# Reading substitutions in a nanobody against a fatty-acid binding protein

A phenylalanine on a loop, next to a helix bearing several nonpolar side chains, is the landmark of this binding site. It belongs to our target, a cytosolic fatty-acid binding protein domain-containing protein from Tetrapoda.

Target sequence: MDCFLGTWGLEHSENFDAYMEAVGVGFITRKAAGSLKPDVLISVDGDVYKVRTESTFKNSEFVFKLGEEFDETTADGRKTKTTVTLENGVLIQFQKWDGKESTVTREIKDGKMMTICTMGDVTCERTYIKKK

Starting nanobody: EVQLVESGGGLVQPGRSLTLSCAASGFTFIDYSFGWYRQAPGKQRELVAAIMSWVAYYADSVKGRFTISRDNAKNSIYLQMNSLRPEDTALYYCAAEPYELVNSPDYWGQGTQVTVSS

A model of the two together, with the target as the first chain:
């Protein structure tokens, strides 16, 4: 977990428009949102973790304990039941809502945080670099 | 009742400028993304500019010539069209969608005609 802590800036994004469409984000919003370059701030206090996303549009965050399901409101407005686990160095965020599901995984590779967003057959990759 | 009302269209010569306006009412303006679409005769409707809060998108065909903006105090969206070309001739529509709500209705204006001709 310590390797995920810190401030991460978006370096590369692939297929994010398709992922946003798959989770139900409208076309106008997807076109504008594709220009955002958010920072992701990961921190811990005791056994409570926080993932905060900061951008020029808005800031959002979620707070959790590993393995414990919680209520999440996503940046796009979904109300999900979410569980975050750590499996073999991979941080796995599993979201459920309205009979649907999506997985967001985070892994440190070569000093970068590789984020994979999956909804059905759609896979998006977003690469973050350490800022501080 | 939700309304989007476009204005500012007209007949202009190539190379000139035109400003389109879209007045919105009947919903919480700041919770929405807005787009300008256009449809020329015999062509599909295309998104030419979009704005989410202050973040903008432009189609390649208009980039550098068109500017989208919003005025939250006046519940209005604008499209500044510079260096107009005959290919910009179309019916221009304002459209709105919410940022956060999946399956919320999209709203459309009636359109305003822009004709660029010698």
């Amino acid at each position: 977990m310590d390797c995920f802590l810190g401030t991460w800036g978006l370096e590369h994004s692939e297929n994010f428009d398709a992922y946003m469409e798959a989770v139900g984000v409208g076309f106008i919003t997807r076109k504008a949102a594709g220009s955002l370059k958010p920072d992701v701030l990961i921190s811990v206090d005791g056994d409570v973790y926080k993932v905060r996303t900061e951008s020029t549009f808005k800031n959002s965050e979620f707070v959790f304990k590993l393995g414990e399901e919680f209520d999440e409101t996503t940046a796009d407005g979904r109300k999900t039941k979410t569980t975050v686990t750590l499996e073999n160095g991979v941080l796995i965020q599993f979201q459920k809502w309205d009979g649907k599901e999506s997985t967001v995984t985070r892994e440190i590779k070569d000093g970068k945080m590789m984020t994979i967003c999956t909804m059905g057959d759609v896979t998006c990759e977003r690469t973050y670099i350490k800022k501080k | 009742e939700v309304q989007l009302v476009e204005s500012g269209g007209g007949l202009v010569q190539p190379g000139r400028s035109l400003t389109l306006s879209c007045a919105a009412s009947g919903f919480t303006f700041i919770d929405y993304s807005f787009g300008w679409y256009r449809q020329a005769p015999g062509k599909q409707r295309e998104l030419v500019a979009a704005i989410m809060s202050w973040v903008a998108y432009y189609a390649d065909s208009v980039k550098g010539r068109f500017t989208i903006s919003r005025d939250n105090a006046k519940n209005s969206i604008y499209l500044q069209m510079n260096s107009l070309r005959p290919e910009d001739t179309a019916l221009y529509y304002c459209a709105a969608e919410p940022y956060e709500l999946v399956n919320s209705p999209d709203y459309w204006g009636q359109g305003t005609q822009v004709t660029v001709s010698s």

Numbering runs sequentially along each chain, with no antibody scheme, so that phenylalanine is target F57. All structures and binding outcomes here are predictions, with no measured affinities behind them. Each mutant is made from and compared with the reference, the best design so far.

1. What happens if G35T adds a side chain in CDR1, where the binder's glycine only grazes target I28? The substitution is predicted to be very harmful. No reliable binding pose emerges, which suggests that there is little room beside the helix.

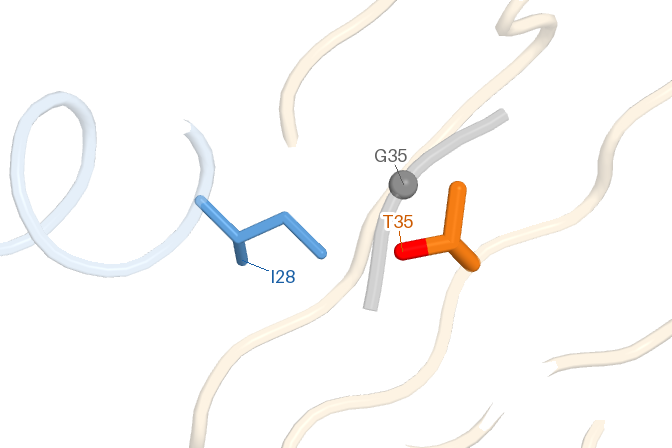
G35T beside target I28, with the old residue in gray, the new one in orange and the target in blue. These views use one predicted model apiece and draw its polar contacts as dashes; the text follows the consensus of the predictions, so the two can differ.

2. Binder E100, in CDR3, forms a salt bridge with target K58 and rests against D76 and G77, so what does E100V do? It is predicted to be harmless, and without a gain the reference stays. Valine keeps only the G77 contact, so the salt bridge apparently adds little overall.

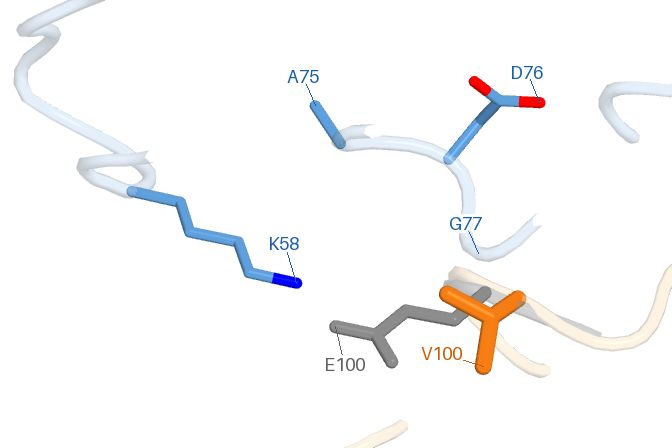
E100V with target K58, A75, D76 and G77.

3. How does M52I fare in CDR2, where the methionine lies against target A32, A33, L36 and F57? The prediction is a harmless change, which is not kept. Isoleucine reaches only A32 and F57, and a shorter nonpolar side chain seems sufficient for this patch.

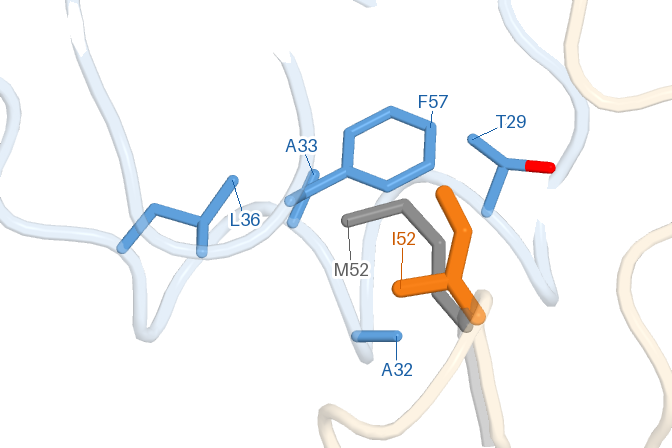
M52I with target T29, A32, A33, L36 and F57.

4. What follows from pairing G35R, at the edge of target I28, with V102A, at a CDR3 position that has no stable target contact? Together they are predicted to be severely harmful. The complex cannot be modelled with confidence. Crowding by arginine would agree with the threonine result, although this mutant does not separate the two substitutions.

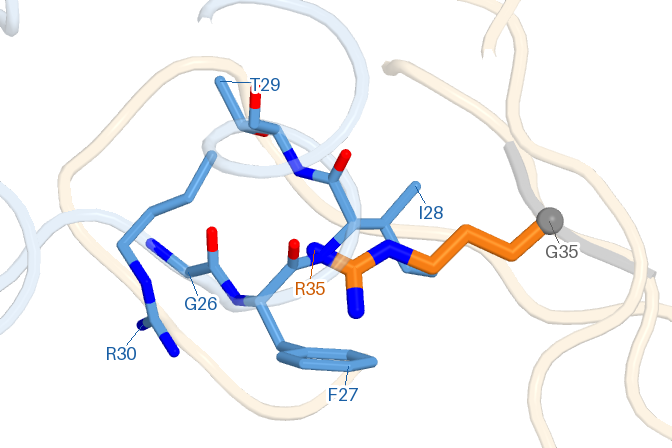
G35R, overlaid on the reference pose, with target G26 through R30.

5. And G35F with E97K? The glycine skims target I28, while E97 in CDR3 touches G26 and I28 and hydrogen-bonds to the backbone of F27, I28 and T29 and to the T29 side chain. This pair is predicted to be very harmful, leaving no dependable pose. Lysine cannot accept hydrogen bonds as glutamate does, and phenylalanine adds bulk, so either could be responsible.

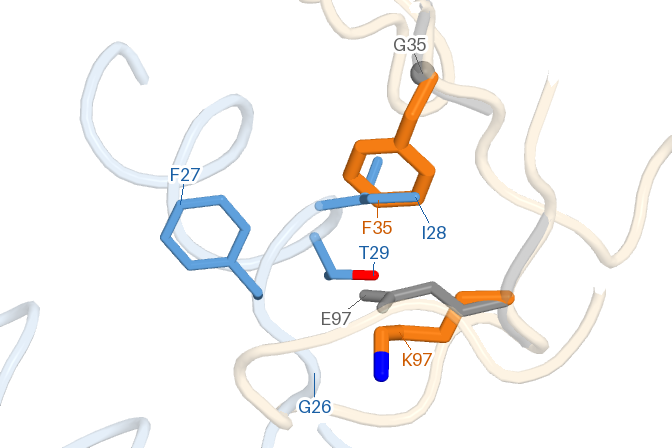
G35F and E97K, overlaid on the reference pose, with target G26 through T29.

6. Binder V55 in CDR2 leans on target L36; what does V55W make of that contact? A strongly harmful effect is predicted. No convincing pose is found, perhaps because the indole ring is too large for the space that valine occupies.

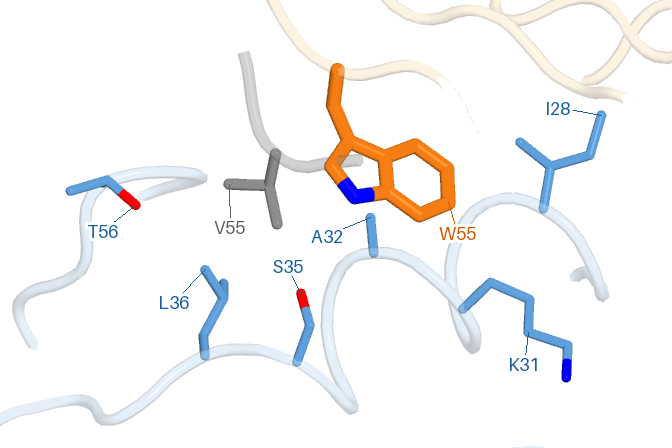
V55W with target I28, K31, A32, S35, L36 and T56.

7. What does S33T change in CDR1, where serine touches and hydrogen-bonds to target T29? It is predicted to be harmless, and the reference keeps serine. Threonine preserves both interactions and also reaches I28. The shared hydroxyl probably explains why the two behave alike.

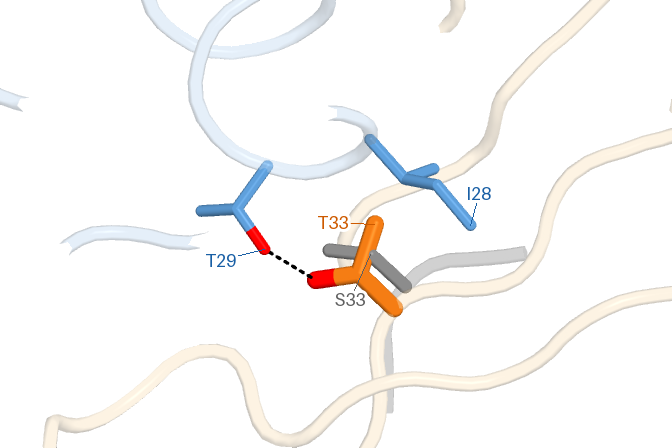
S33T with target I28 and T29.

8. Binder Y57 in CDR2 lies along target K31, so what happens when Y57F removes its hydroxyl? The loss is predicted to be harmless, and the reference is unchanged. The ring still meets K31, which suggests that it is the useful part of this residue.

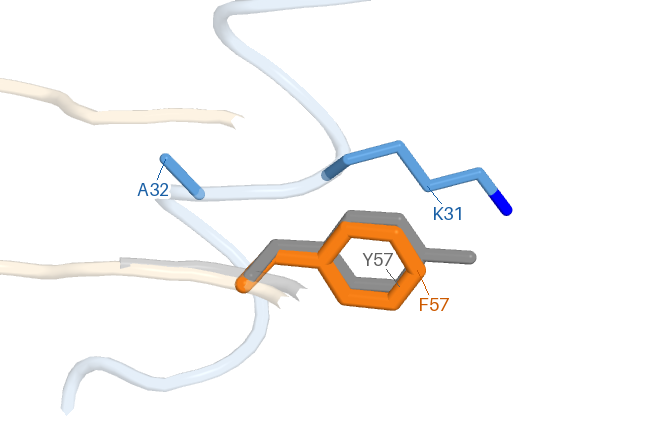
Binder Y57F with target K31 and A32.

9. Where do F34H and V55K lead, given that the CDR1 phenylalanine hardly reaches target I28 and the valine contacts L36? The combination is predicted to be harmful. H34 remains marginal, K55 touches target S35 and L36 and hydrogen-bonds to S35, and binder Y99 picks up T29. These added contacts do not explain the result. Possible costs are a charge beside L36 or a polar residue in the nanobody's core.

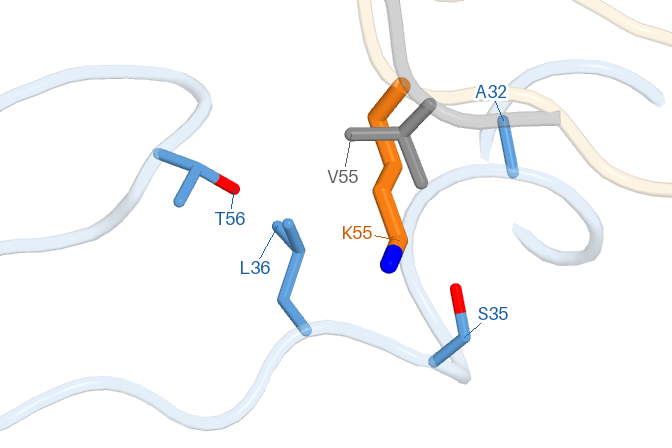
V55K with target A32, S35, L36 and T56.

10. What comes of reversing a charge with D106R, at a CDR3 position with no lasting target contact? It is predicted to be helpful, and this mutant becomes the reference. R106 now rests on target I28. Elsewhere, binder Y99 gains T29 and V102 gains D76 and R78, while M52 loses L36. The long side chain may both cover I28 and help seat CDR3.

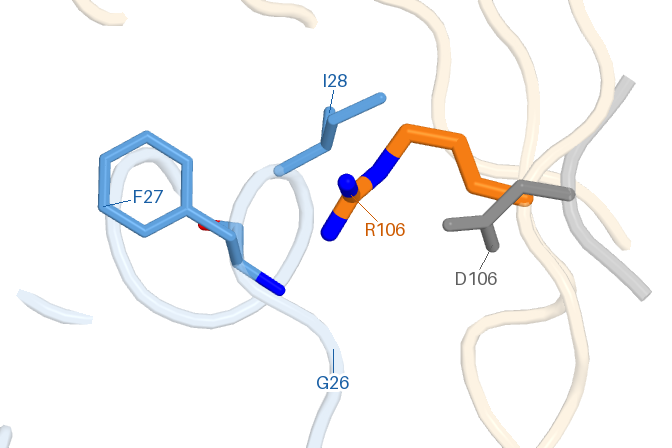
D106R with target G26, F27 and I28.

11. In this reference, binder E100 pairs with target K58, and N103 shares a backbone hydrogen bond with target G24. How do E100F and N103S play out together? They are predicted to be harmful. F100 touches D76 and binder M52 regains L36, but S103 has no steady contact and V102 loses D76 and R78. A shift in CDR3 is plausible, though neither substitution can be singled out.

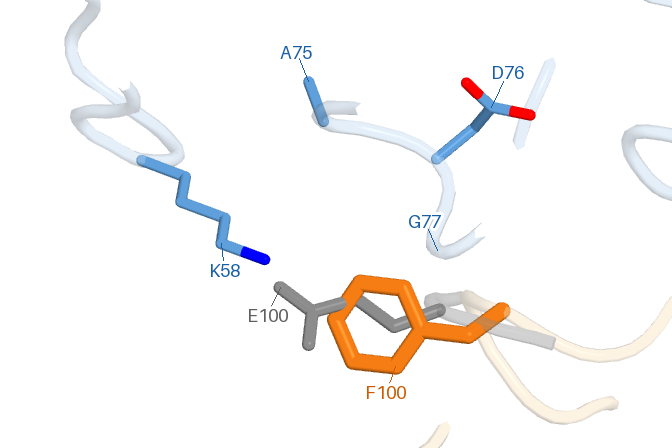
E100F with target K58, A75, D76 and G77.

12. What if E100A alone removes the salt bridge to target K58? This is predicted to be harmless, so the reference stands. Alanine only brushes target A75, D76 and G77, while binder L101 gains a backbone hydrogen bond with D76. As with valine, the charge seems dispensable.

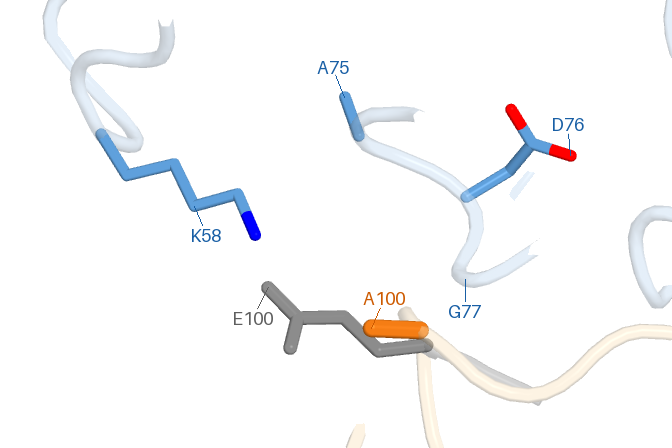
E100A with target K58, A75, D76 and G77.

13. E97D keeps the charge but shortens the binder side chain that meets target G26 through T29; what should we expect? The predicted effect is very harmful. Aspartate still touches G26 and I28 and bonds to the backbone of F27 and I28, but both hydrogen bonds to T29 disappear. Binder Y99 also loses T29, and V102 loses D76 and R78. Glutamate's extra reach probably lets it engage the start of the helix fully without displacing CDR3.

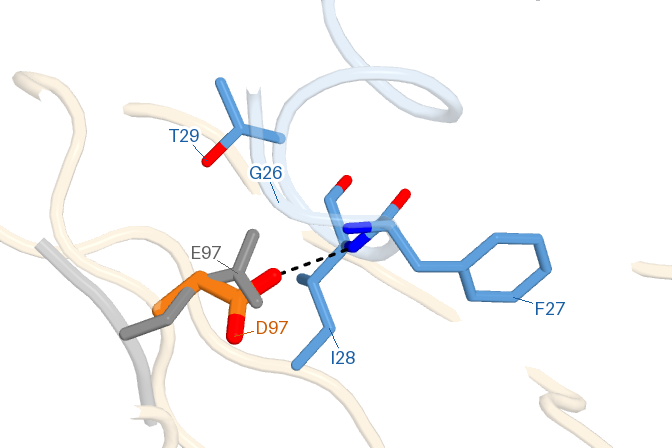
E97D with target G26, F27, I28 and T29.

14. What about A56T in CDR2, where alanine scarcely meets target S35? The substitution is predicted to be helpful and joins D106R in the reference. Threonine makes the same glancing contact, so the contacts offer no explanation.

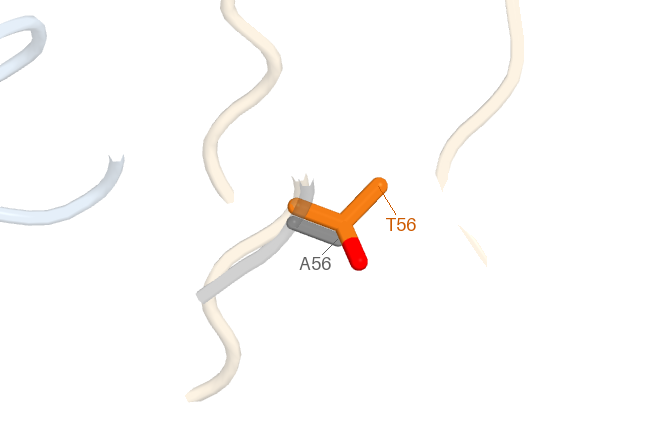
A56T, with no target residue near enough to be drawn.

15. How does the binder respond to S53G with E100A, replacing a CDR2 serine that touches target F57 and the glutamate paired with K58? The pair is predicted to be helpful, and both substitutions are carried forward. G53 only grazes F57, A100 only skims A75, D76 and G77, and binder Y99 loses T29. Glycine may let CDR2 settle more comfortably, since E100A alone makes little difference in the earlier reference. However, S53G is never tested alone, so the credit stays with the pair.

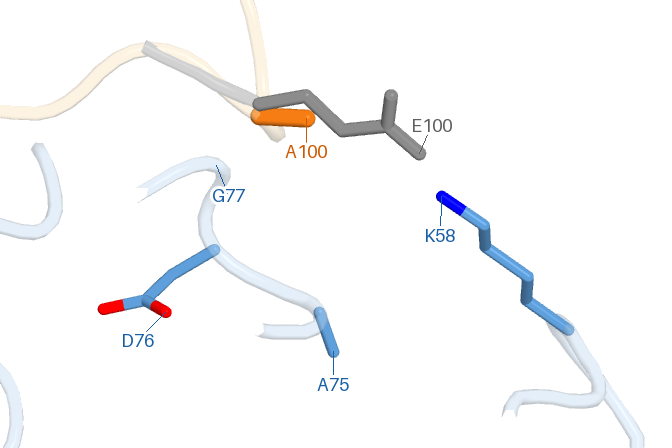
E100A beside target K58, A75, D76 and G77.

16. What results from E97S with Y99F, changing the glutamate bonded to target F27, I28 and T29 and the CDR3 tyrosine resting on F57? This mutant is predicted to be highly harmful, and no trustworthy pose remains. Serine is probably too short to replace glutamate, in line with the aspartate result, but Y99F may contribute too.

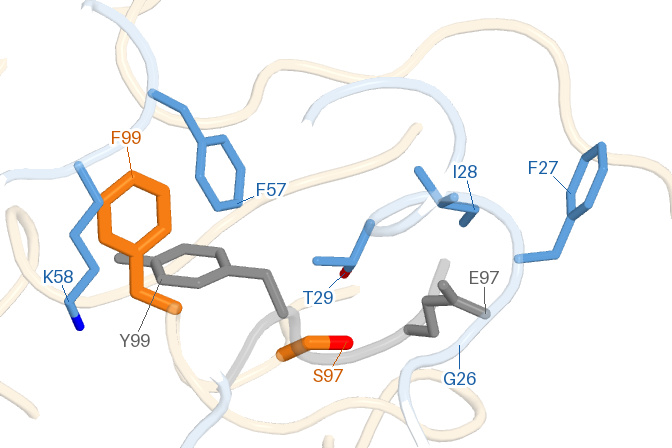
E97S and Y99F with target G26 through T29, F57 and K58.

The best design of the series carries S53G, A56T, E100A and D106R. It is predicted to bind far better than the start, with a confidently modelled interface.

Final nanobody: EVQLVESGGGLVQPGRSLTLSCAASGFTFIDYSFGWYRQAPGKQRELVAAIMGWVTYYADSVKGRFTISRDNAKNSIYLQMNSLRPEDTALYYCAAEPYALVNSPRYWGQGTQVTVSS

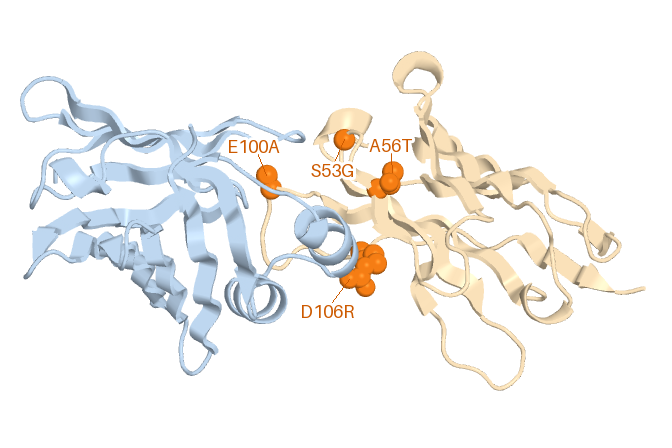
The final complex, with the target in pale blue, the binder in pale orange and the side chains that differ from the start as orange spheres.

So what does this target want from a binder? The predictions favor, above all, a glutamate at binder position 97, long enough to hydrogen-bond to the backbone of target F27, I28 and T29 and to the T29 side chain. Serine or threonine at 33 supplies another bond to T29. Around these, binder Y37 and R106 cover target I28, L47 meets F27 and K31, and an aromatic ring at binder 57 lies along K31.

Target F57 is surrounded by binder M52, V55 and Y99, with isoleucine an acceptable alternative at 52. CDR3 holds the neighboring loops through backbone bonds from L101 to target D76 and from N103 to G24, with V102 packed between them. The predictions also favor threonine at 56, and glycine at 53 together with alanine at 100, while a salt bridge to target K58 appears optional. They argue against shortening E97, replacing the glycine at binder 35 and putting tryptophan at 55, and against the pairs F34H with V55K and E100F with N103S.